# Redesigning an antibody Fv against copper resistance protein NlpE

The starting design was an antibody Fv modelled against copper resistance protein NlpE from Bacteroidia.

Target sequence: MKQKLFLPILLIAVLFSACKKESTNDKQSEHSDSVIAVIHGSDSTTTAKTTIDWEGEYKGILPCEDCDGMEISLTLNFDYTFSQSISYIGKGGPYESQGNFEWGGSENIIVLKFEDGSQAKYLVSEEMITLLDENGERQGDEYVLRK

Starting design: VH: EVQLVQSGPELKKPGASVKVSCKASGYTPFSYSMNWVRQAPGQGLEWMGWIPDPDDPPTYADDFKGRFVFSLDTSVSTAYLQISSLKAEDTAVYYCERIFFMSNWGQGTLVTVSS VL: DIQVTQSPSSLSASVGDRVTITCITSTDEEYLANWYQQKPGKVPKLLISGTKNLQPGVPSRFSGSGSGTDFTLTISSLQPEDVATYYCLQYNRSSRTFGQGTKVEIK

The predicted pose of the binder on its target:
Amino acid sequence: MKQKLFLPILLIAVLFSACKKESTNDKQSEHSDSVIAVIHGSDSTTTAKTTIDWEGEYKGILPCEDCDGMEISLTLNFDYTFSQSISYIGKGGPYESQGNFEWGGSENIIVLKFEDGSQAKYLVSEEMITLLDENGERQGDEYVLRK
Amino acid sequence: EVQLVQSGPELKKPGASVKVSCKASGYTPFSYSMNWVRQAPGQGLEWMGWIPDPDDPPTYADDFKGRFVFSLDTSVSTAYLQISSLKAEDTAVYYCERIFFMSNWGQGTLVTVSS
Amino acid sequence: DIQVTQSPSSLSASVGDRVTITCITSTDEEYLANWYQQKPGKVPKLLISGTKNLQPGVPSRFSGSGSGTDFTLTISSLQPEDVATYYCLQYNRSSRTFGQGTKVEIK
């Protein structure tokens, strides 16, 4: 599967510098490559999970290859559930979905797990979340949902 | 446009192995679950299992534990199904399917196992 | 693995008839259902996702309903191009199972 790279407007990670590192071998990601420059949190208590007010509703319009955009409303709940409303501009919607999410990326990334088996990875920062590609890489500023 | 293109038909003898590829193209804004579905001649669809995410291990339906192996190579956007120790009853069309709120199917790969 | 039963396994109806196909699982877990159409010699096509979400480009005569373990696909006015085999897929995060299929023909 090949992803098109949209323009990489580099958002400087909201902080810092740390490496994600030591996962267990069995669940070692095949994708543990150079995303480690994202958010540094070498202190175990300074991560997006622990320091950012991430609960709430995020909105935005994300790029869509086969439509004029994806209008998304995504709500993250403190119990690690989410709900999403998505409309494909010019195609159809809204479509409602829900699921649970897990923290990854040393507690700076959330992985949304939808009931249909699809997943989405977002980098969490102050008042916004940024959609990552399948490899956990940033895709540009147009991939942001904001509170 | 998202597309899944599978490798061509295979004719094999019992006991051989086969590896079916499923290459994804087009932009997809979300991570992938890649499903494999079998359809024997004249029969219905069978869900074989999936890889829910590139970082997760594969899950297999009960009848497909053992000789069937799923893998992903995200560097070339390609999923693989390998079947070892082929049997005549493995003769079927094998589909890959990916769901991102909208479903994409590969065109199917006919694997024929005959002595 | 769960067992999903579609009913009927085949049916024959006239153009314009209302057609219903049911899909029932054997467990008491809660599921969602997708509905697929497969025409002879073609790959399956998703019609309805998440029980009732009509996919883009699918005619509005198709609808889905149900909850829990009991789901229905309805074709409100059968058309000649609807001759196909229809499959439900019941799913949640932990399991997925196709029904055995329903062949729909025109009388």

Binder residues carry H: for the heavy chain or L: for the light chain, and unprefixed residues are the target's. Numbering is sequential along each chain, not by an antibody scheme. All structures and binding outcomes here were computed, not measured.

The Fv sat around the target stretch from Lys113 to Lys121. L:Arg93 and L:Arg96 hydrogen-bonded to the backbone of the loop containing Glu115 and Asp116, while H:Asp53 and H:Asp55 formed salt bridges with Lys121. Nearby, H:Phe30 rested on Met70, Ala120 and Leu131. Each trial was compared with the reference, meaning the best design up to that point.

## Trial 1: H:F30W

Under H:F30W, the predicted interaction with the target was essentially unaffected. The larger ring left Met70, Ala120 and Leu131 and lay against Asp133 in a shifted pose. H:Ser31 lost hold of Gln119, while H:Trp50 picked up Asp116. Tryptophan may have been too bulky for the original site, with the new arrangement making up the difference. The reference stayed.

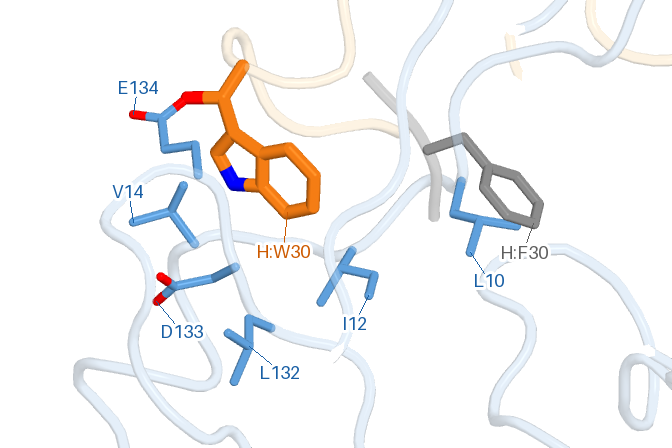
H:F30W near Leu132, Asp133 and Glu134, with the old binder overlaid on the new pose; old side chains are gray, new ones orange and target residues blue. Here and below, any dashes link polar atoms that lie close in one sampled model; only those that persist from model to model count as bonds in the text.

## Trial 2: H:D56E

Think of H:D56E as a predicted upgrade to binding. The aspartate had only grazed Lys113 and Gln119, whereas glutamate hydrogen-bonded to Gln119, presumably because its extra methylene gave it the reach. H:Phe30 also gained Ile72 and Ile86, although H:Ser31 and H:Ser33 lost hydrogen bonds to the target backbone. This became the reference.

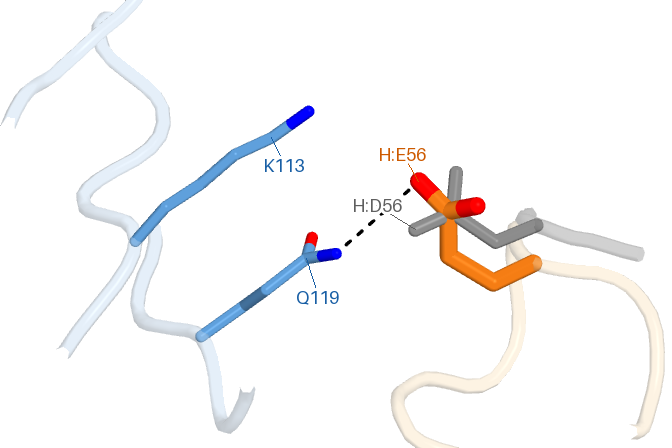
H:D56E beside Lys113 and Gln119.

## Trial 3: H:W50Y and H:D53L

With H:W50Y and H:D53L adopted, the target was expected to be held more weakly. Tyrosine still lay against Gly117, and leucine against Gln119, but an uncharged side chain could not keep the salt bridge to Lys121. The pose moved, and H:Glu56 lost its bond to Gln119. The missing charge was a plausible cause, though the two replacements were not separated. Neither was kept.

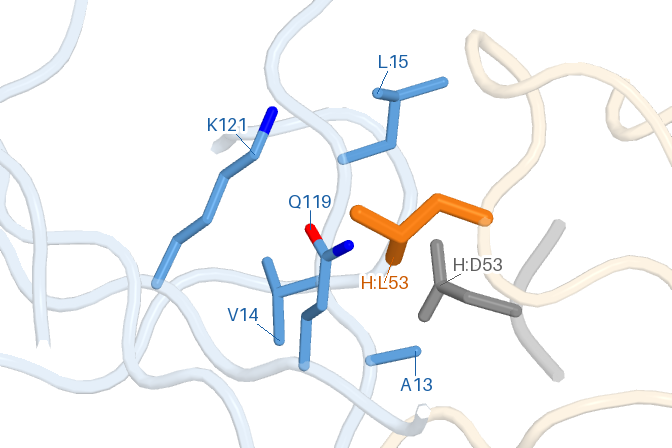
H:D53L with Gln119, Lys121 and the Ala13 to Leu15 segment.

## Trial 4: H:M102I

Set against the reference, H:M102I was judged better in modelled binding. Methionine had made no consistent contact from this CDR-H3 position, but isoleucine settled against Tyr88 and Tyr95. A branched, less flexible hydrophobe probably suited those aromatic rings, outweighing a lost backbone hydrogen bond from H:Tyr27 to Glu65. It joined H:D56E in the reference.

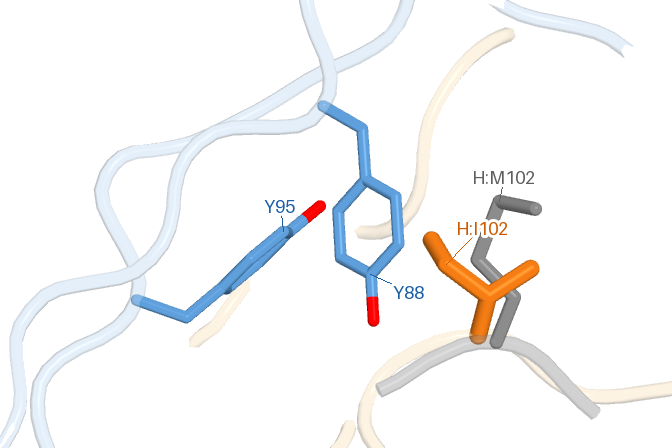
H:M102I beside Tyr88 and Tyr95.

## Trial 5: H:F30D

Under H:F30D, the predicted interaction was strongly disfavoured. Phenylalanine had been covering Met70, Ile72, Ala120, Tyr122 and Leu131, and with aspartate the complex could not be placed reliably. That left no new contacts to interpret, but stripping water from a carboxylate to put it on such a nonpolar patch would likely be costly. The replacement was dropped.

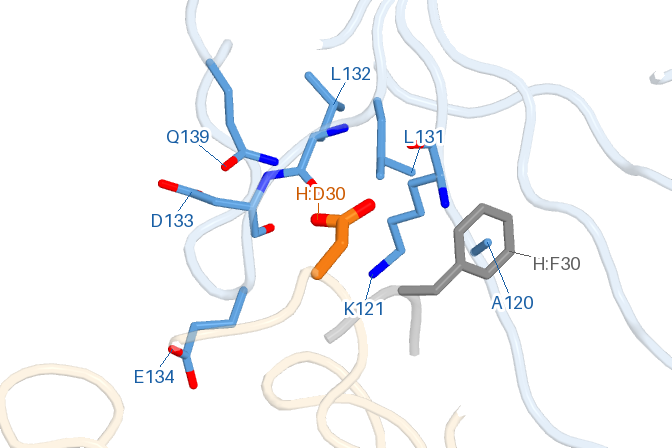
H:F30D overlaid on the earlier pose, near Ala120, Lys121 and Leu131 to Glu134.

## Trial 6: H:E56P

H:E56P amounted to a large downgrade in predicted binding. No trustworthy pose emerged, and proline could not supply glutamate's hydrogen bond to Gln119. Since the starting aspartate had managed without that bond, I suspect proline's constrained backbone also disturbed CDR-H2. Glutamate stayed.

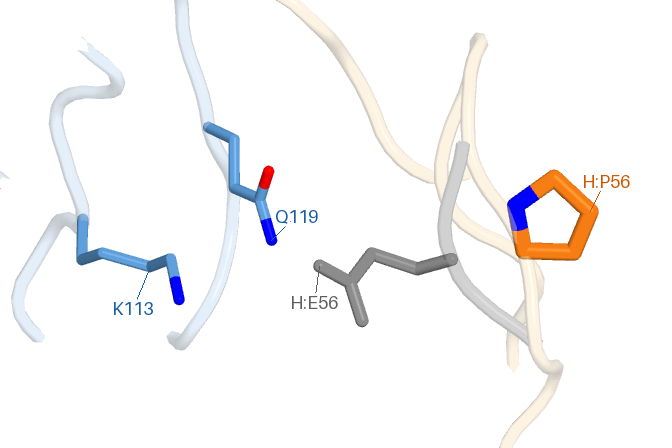
H:E56P overlaid on the earlier pose, near Lys113 and Gln119.

## Trial 7: H:G26L and H:S31G

With H:G26L and H:S31G in place, the modelled hold on the target was far weaker. Leucine made fuller contact with Glu65 than glycine had, but position 31 lost the serine's hydrogen bond to the Gln119 backbone. L:Arg96 also lost a salt bridge to Asp116, and gains elsewhere did not compensate. Removing one glycine and adding another could each have changed the shape CDR-H1 preferred. Both were discarded.

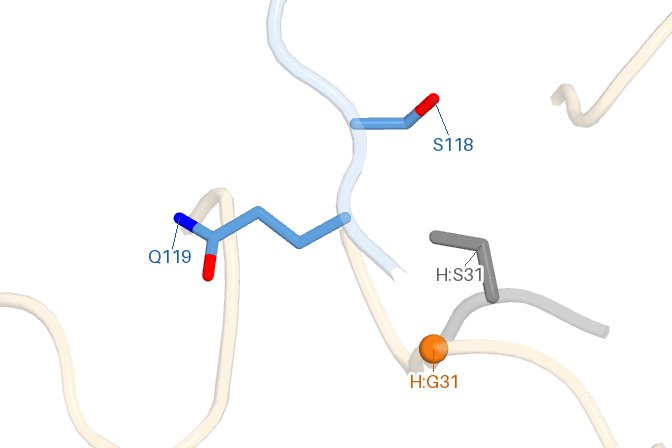
H:S31G beside Ser118 and Gln119.

## Trial 8: H:D55V

Compared with the reference, H:D55V came out far worse for predicted binding. Aspartate had paired with Lys121, while valine found no lasting partner. The pose shifted and the L:Arg96 salt bridge to Asp116 disappeared too. This single replacement suggested that the charge pair with Lys121 helped position the whole Fv, so aspartate stayed.

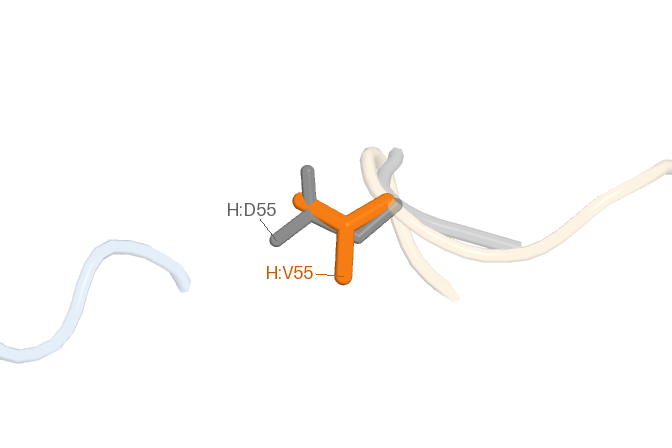
H:D55V with the old binder overlaid on the new pose, and no target residue close enough to be drawn.

## Trial 9: H:W50R and L:R96K

Under H:W50R with L:R96K, the computed interaction was disfavoured. Tryptophan had covered Gly117 and Ser118, whereas arginine covered only Gly117. Lysine kept the hydrogen bond to the Asp116 backbone but not the salt bridge. H:Glu56 gained a salt bridge to Lys113, but H:Asp53 lost its own to Lys121. A flexible cation may have been a poor substitute for a flat ring, though this pair alone could not show that. The reference stood.

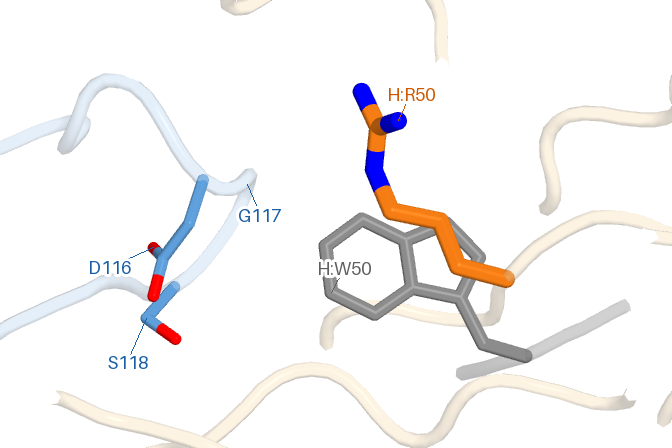
H:W50R beside Asp116, Gly117 and Ser118.

## Trial 10: H:F30I and L:R93Q

Count H:F30I with L:R93Q as an expected upgrade to binding. Isoleucine kept Met70, Ile72 and Leu131 while giving up Ala120 and Tyr122. Glutamine retained arginine's packing and its bonds to the Phe114 and Glu115 backbone, but lost those to Asn100 and the Lys113 backbone. It also removed a positive charge beside Lys113, which may have eased repulsion. H:Trp50 gained Asp116 and L:Leu32 gained Glu115. Neither replacement could be credited alone, and both entered the reference.

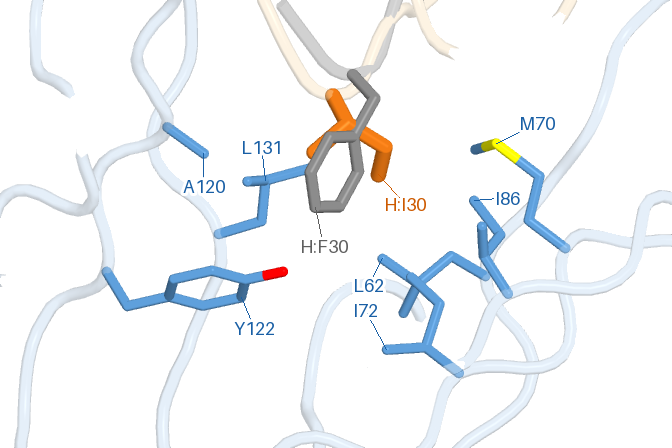
H:F30I among Leu62, Met70, Ile72, Ile86, Ala120, Tyr122 and Leu131.

## Trial 11: H:F100L

With H:F100L adopted, the target was predicted to be held about as tightly. Leucine still touched Phe114 but lost the contact with Ile86 and the backbone hydrogen bond to Tyr88. H:Ile30 and H:Phe101 both gained contact with Phe114, so neighbouring hydrophobes apparently made up for the smaller side chain. The reference kept phenylalanine.

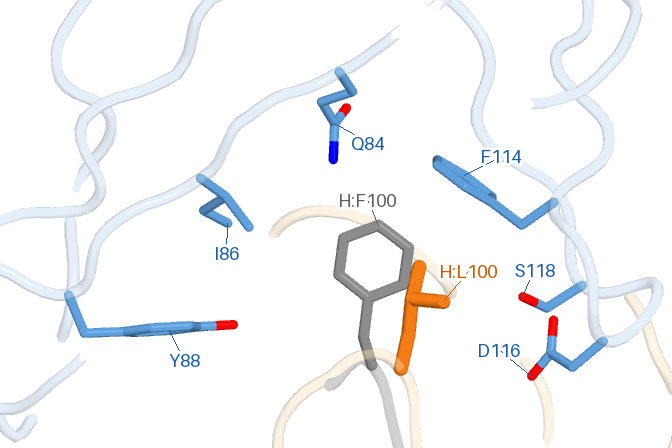
H:F100L near Ile86, Tyr88 and Phe114.

## Trial 12: H:F101P and L:R96K

Weighed against the reference, H:F101P with L:R96K was judged worse in computed binding. Phenylalanine had spanned Ile86, Tyr95 and Ser97, but proline reached only Tyr88. Next door, H:Phe100 lost Ile86 and its bond to Tyr88, while the new lysine preserved the bond to the Asp116 backbone. The contact losses therefore clustered in CDR-H3, which proline may have distorted. The pair was not kept.

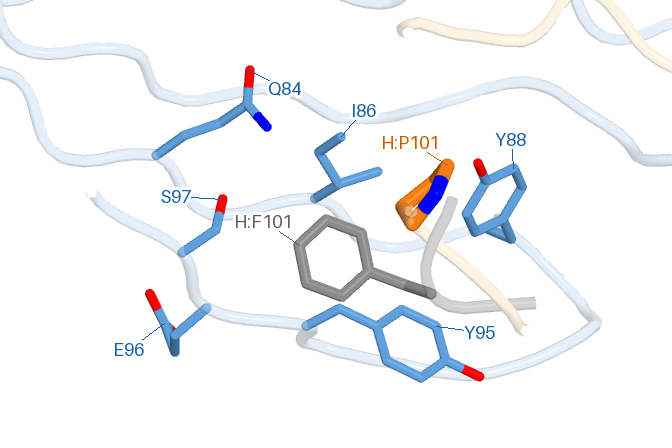
H:F101P near Ile86, Tyr88, Tyr95 and Ser97.

## Trial 13: L:L32I

Under L:L32I, the modelled interaction was about unchanged. Leucine had leaned on Glu115, and isoleucine only brushed it, with no other contact changes. This packing against a charged loop residue seemed to contribute little. Leucine remained.

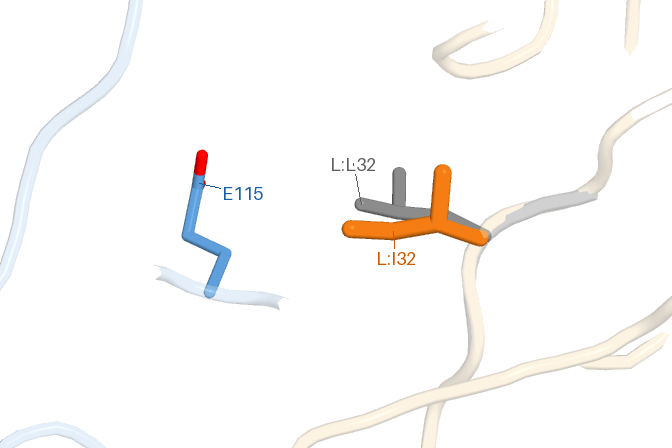
L:L32I beside Glu115, with the old binder overlaid on the new pose.

## Trial 14: H:I30F and L:Y91L

Think of H:I30F with L:Y91L as a predicted downgrade to binding. The restored phenylalanine added Leu62 to isoleucine's three partners, and leucine contacted Asp116 as tyrosine had. Despite some gains elsewhere, H:Trp50 lost Asp116, H:Asp53 lost its packing on Gln119, and H:Glu56 lost its hydrogen bond there. Local contacts did not explain the result; loosening of CDR-H2 might, but either replacement could have caused it. Neither was carried forward.

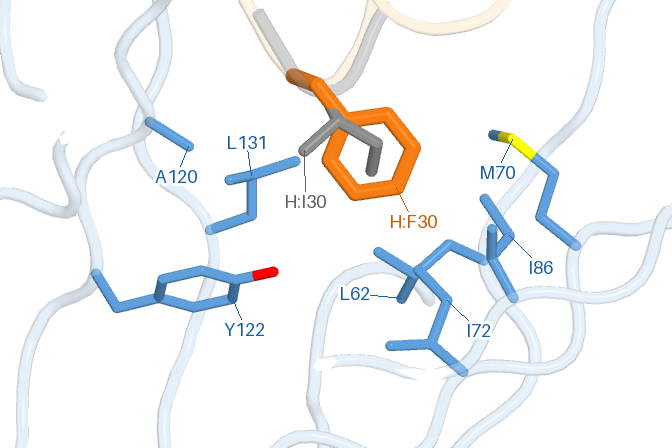
H:I30F among Leu62, Met70, Ile72 and Leu131.

## Trial 15: H:E56Q and L:R96L

With H:E56Q and L:R96L installed, the target was expected to be held far more weakly. Although similar in length to glutamate, glutamine lost the hydrogen bond to Gln119 and only skimmed it and Lys113. Leucine had no side-chain donor for the Asp116 backbone, and H:Phe100 lost Ile86 and Tyr88 as well. Giving up two polar attachments together probably explained the drop, though their shares were unknown. The reference was unchanged.

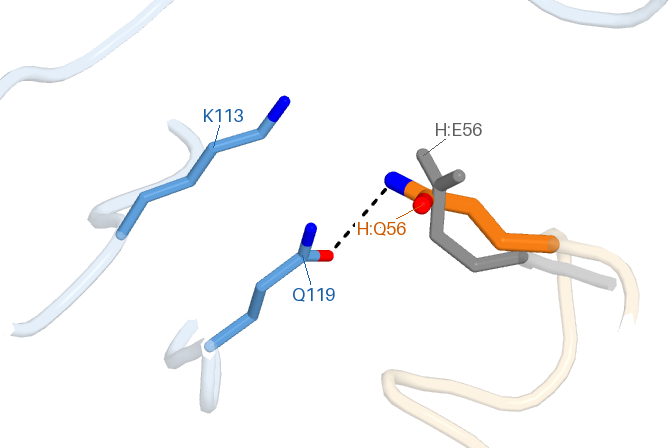
H:E56Q near Lys113 and Gln119, with the old binder overlaid on the new pose.

## Trial 16: H:Y32L and H:D53N

Measured only by prediction against the reference, H:Y32L with H:D53N was judged far worse for binding. Tyrosine's packing on Asp133 and Glu134 gave way to a backbone hydrogen bond to Glu134. Asparagine bonded to Gln119 but could not form the Lys121 salt bridge. The pose shifted, taking H:Ile30 off Met70 and breaking the H:Ser31 bond to Gln119. As in trial 3, neutralising position 53 accompanied a setback, again alongside a second replacement. Both were dropped.

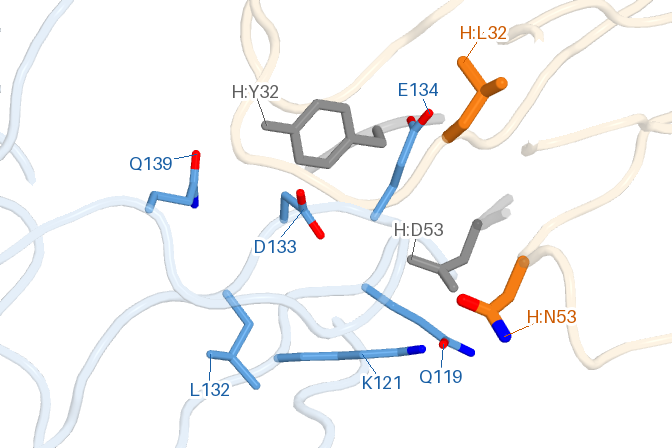
H:Y32L and H:D53N near Gln119, Lys121, Asp133 and Glu134.

## Trial 17: L:R96K

Under L:R96K alone, the predicted interaction was effectively unaffected. Lysine made the same hydrogen bond to the Asp116 backbone as arginine, so either cationic donor seemed adequate. This pointed to H:F101P as the likely problem in trial 12 and, less directly because the reference differed, to H:W50R in trial 9. Arginine stayed.

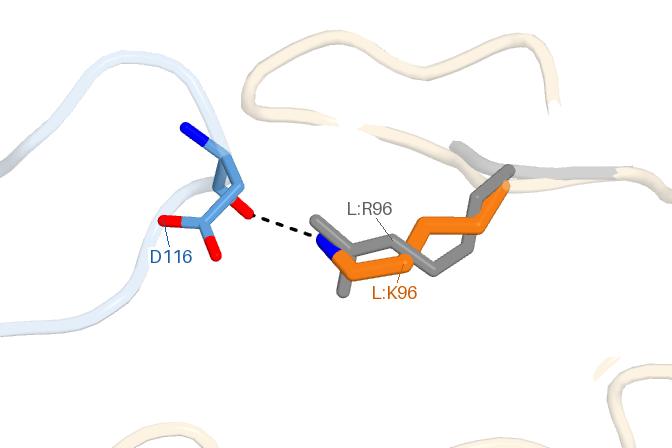
L:R96K beside Asp116, with the old binder overlaid on the new pose.

## The best design and what the target favoured

The best design came from trial 10 and carried H:F30I, H:D56E, H:M102I and L:R93Q. Its predicted binding was far better than the starting design's, and its interface was modelled with confidence.

Final design: VH: EVQLVQSGPELKKPGASVKVSCKASGYTPISYSMNWVRQAPGQGLEWMGWIPDPDEPPTYADDFKGRFVFSLDTSVSTAYLQISSLKAEDTAVYYCERIFFISNWGQGTLVTVSS VL: DIQVTQSPSSLSASVGDRVTITCITSTDEEYLANWYQQKPGKVPKLLISGTKNLQPGVPSRFSGSGSGTDFTLTISSLQPEDVATYYCLQYNQSSRTFGQGTKVEIK

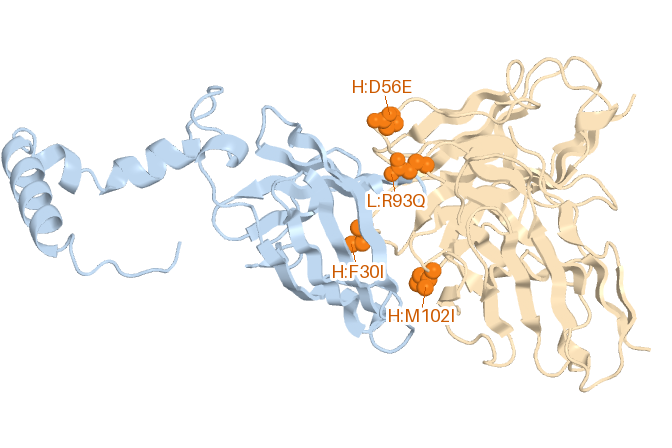
The final complex, with the target pale blue, the binder pale orange and side chains differing from the start shown as orange spheres.

The predictions favoured hydrophobic cover in two places. H:Ile30 sat on Met70, Ile72 and Leu131, where tryptophan brought no gain and aspartate fared very badly. In CDR-H3, H:Phe101 covered Ile86 and Tyr95, H:Ile102 suited Tyr88 and Tyr95 better than methionine, and position 100 accepted phenylalanine or leucine against Phe114.

They also favoured an acidic CDR-H2, with H:Asp55 facing Lys121 and H:Glu56 reaching Gln119. H:Asp53 looked worth keeping too, although it was only replaced in pairs.

Around Glu115 and Asp116, the preferred designs bonded to the target backbone through L:Gln93 and arginine or lysine at L:96. Paired trials also gave tentative support for keeping H:Ser31 and the aromatic H:Tyr32, H:Trp50 and L:Tyr91. The changes the predictions most discouraged were an acid on the Met70 patch, loss of the acids facing Lys121, and proline at H:56 or, probably, H:101.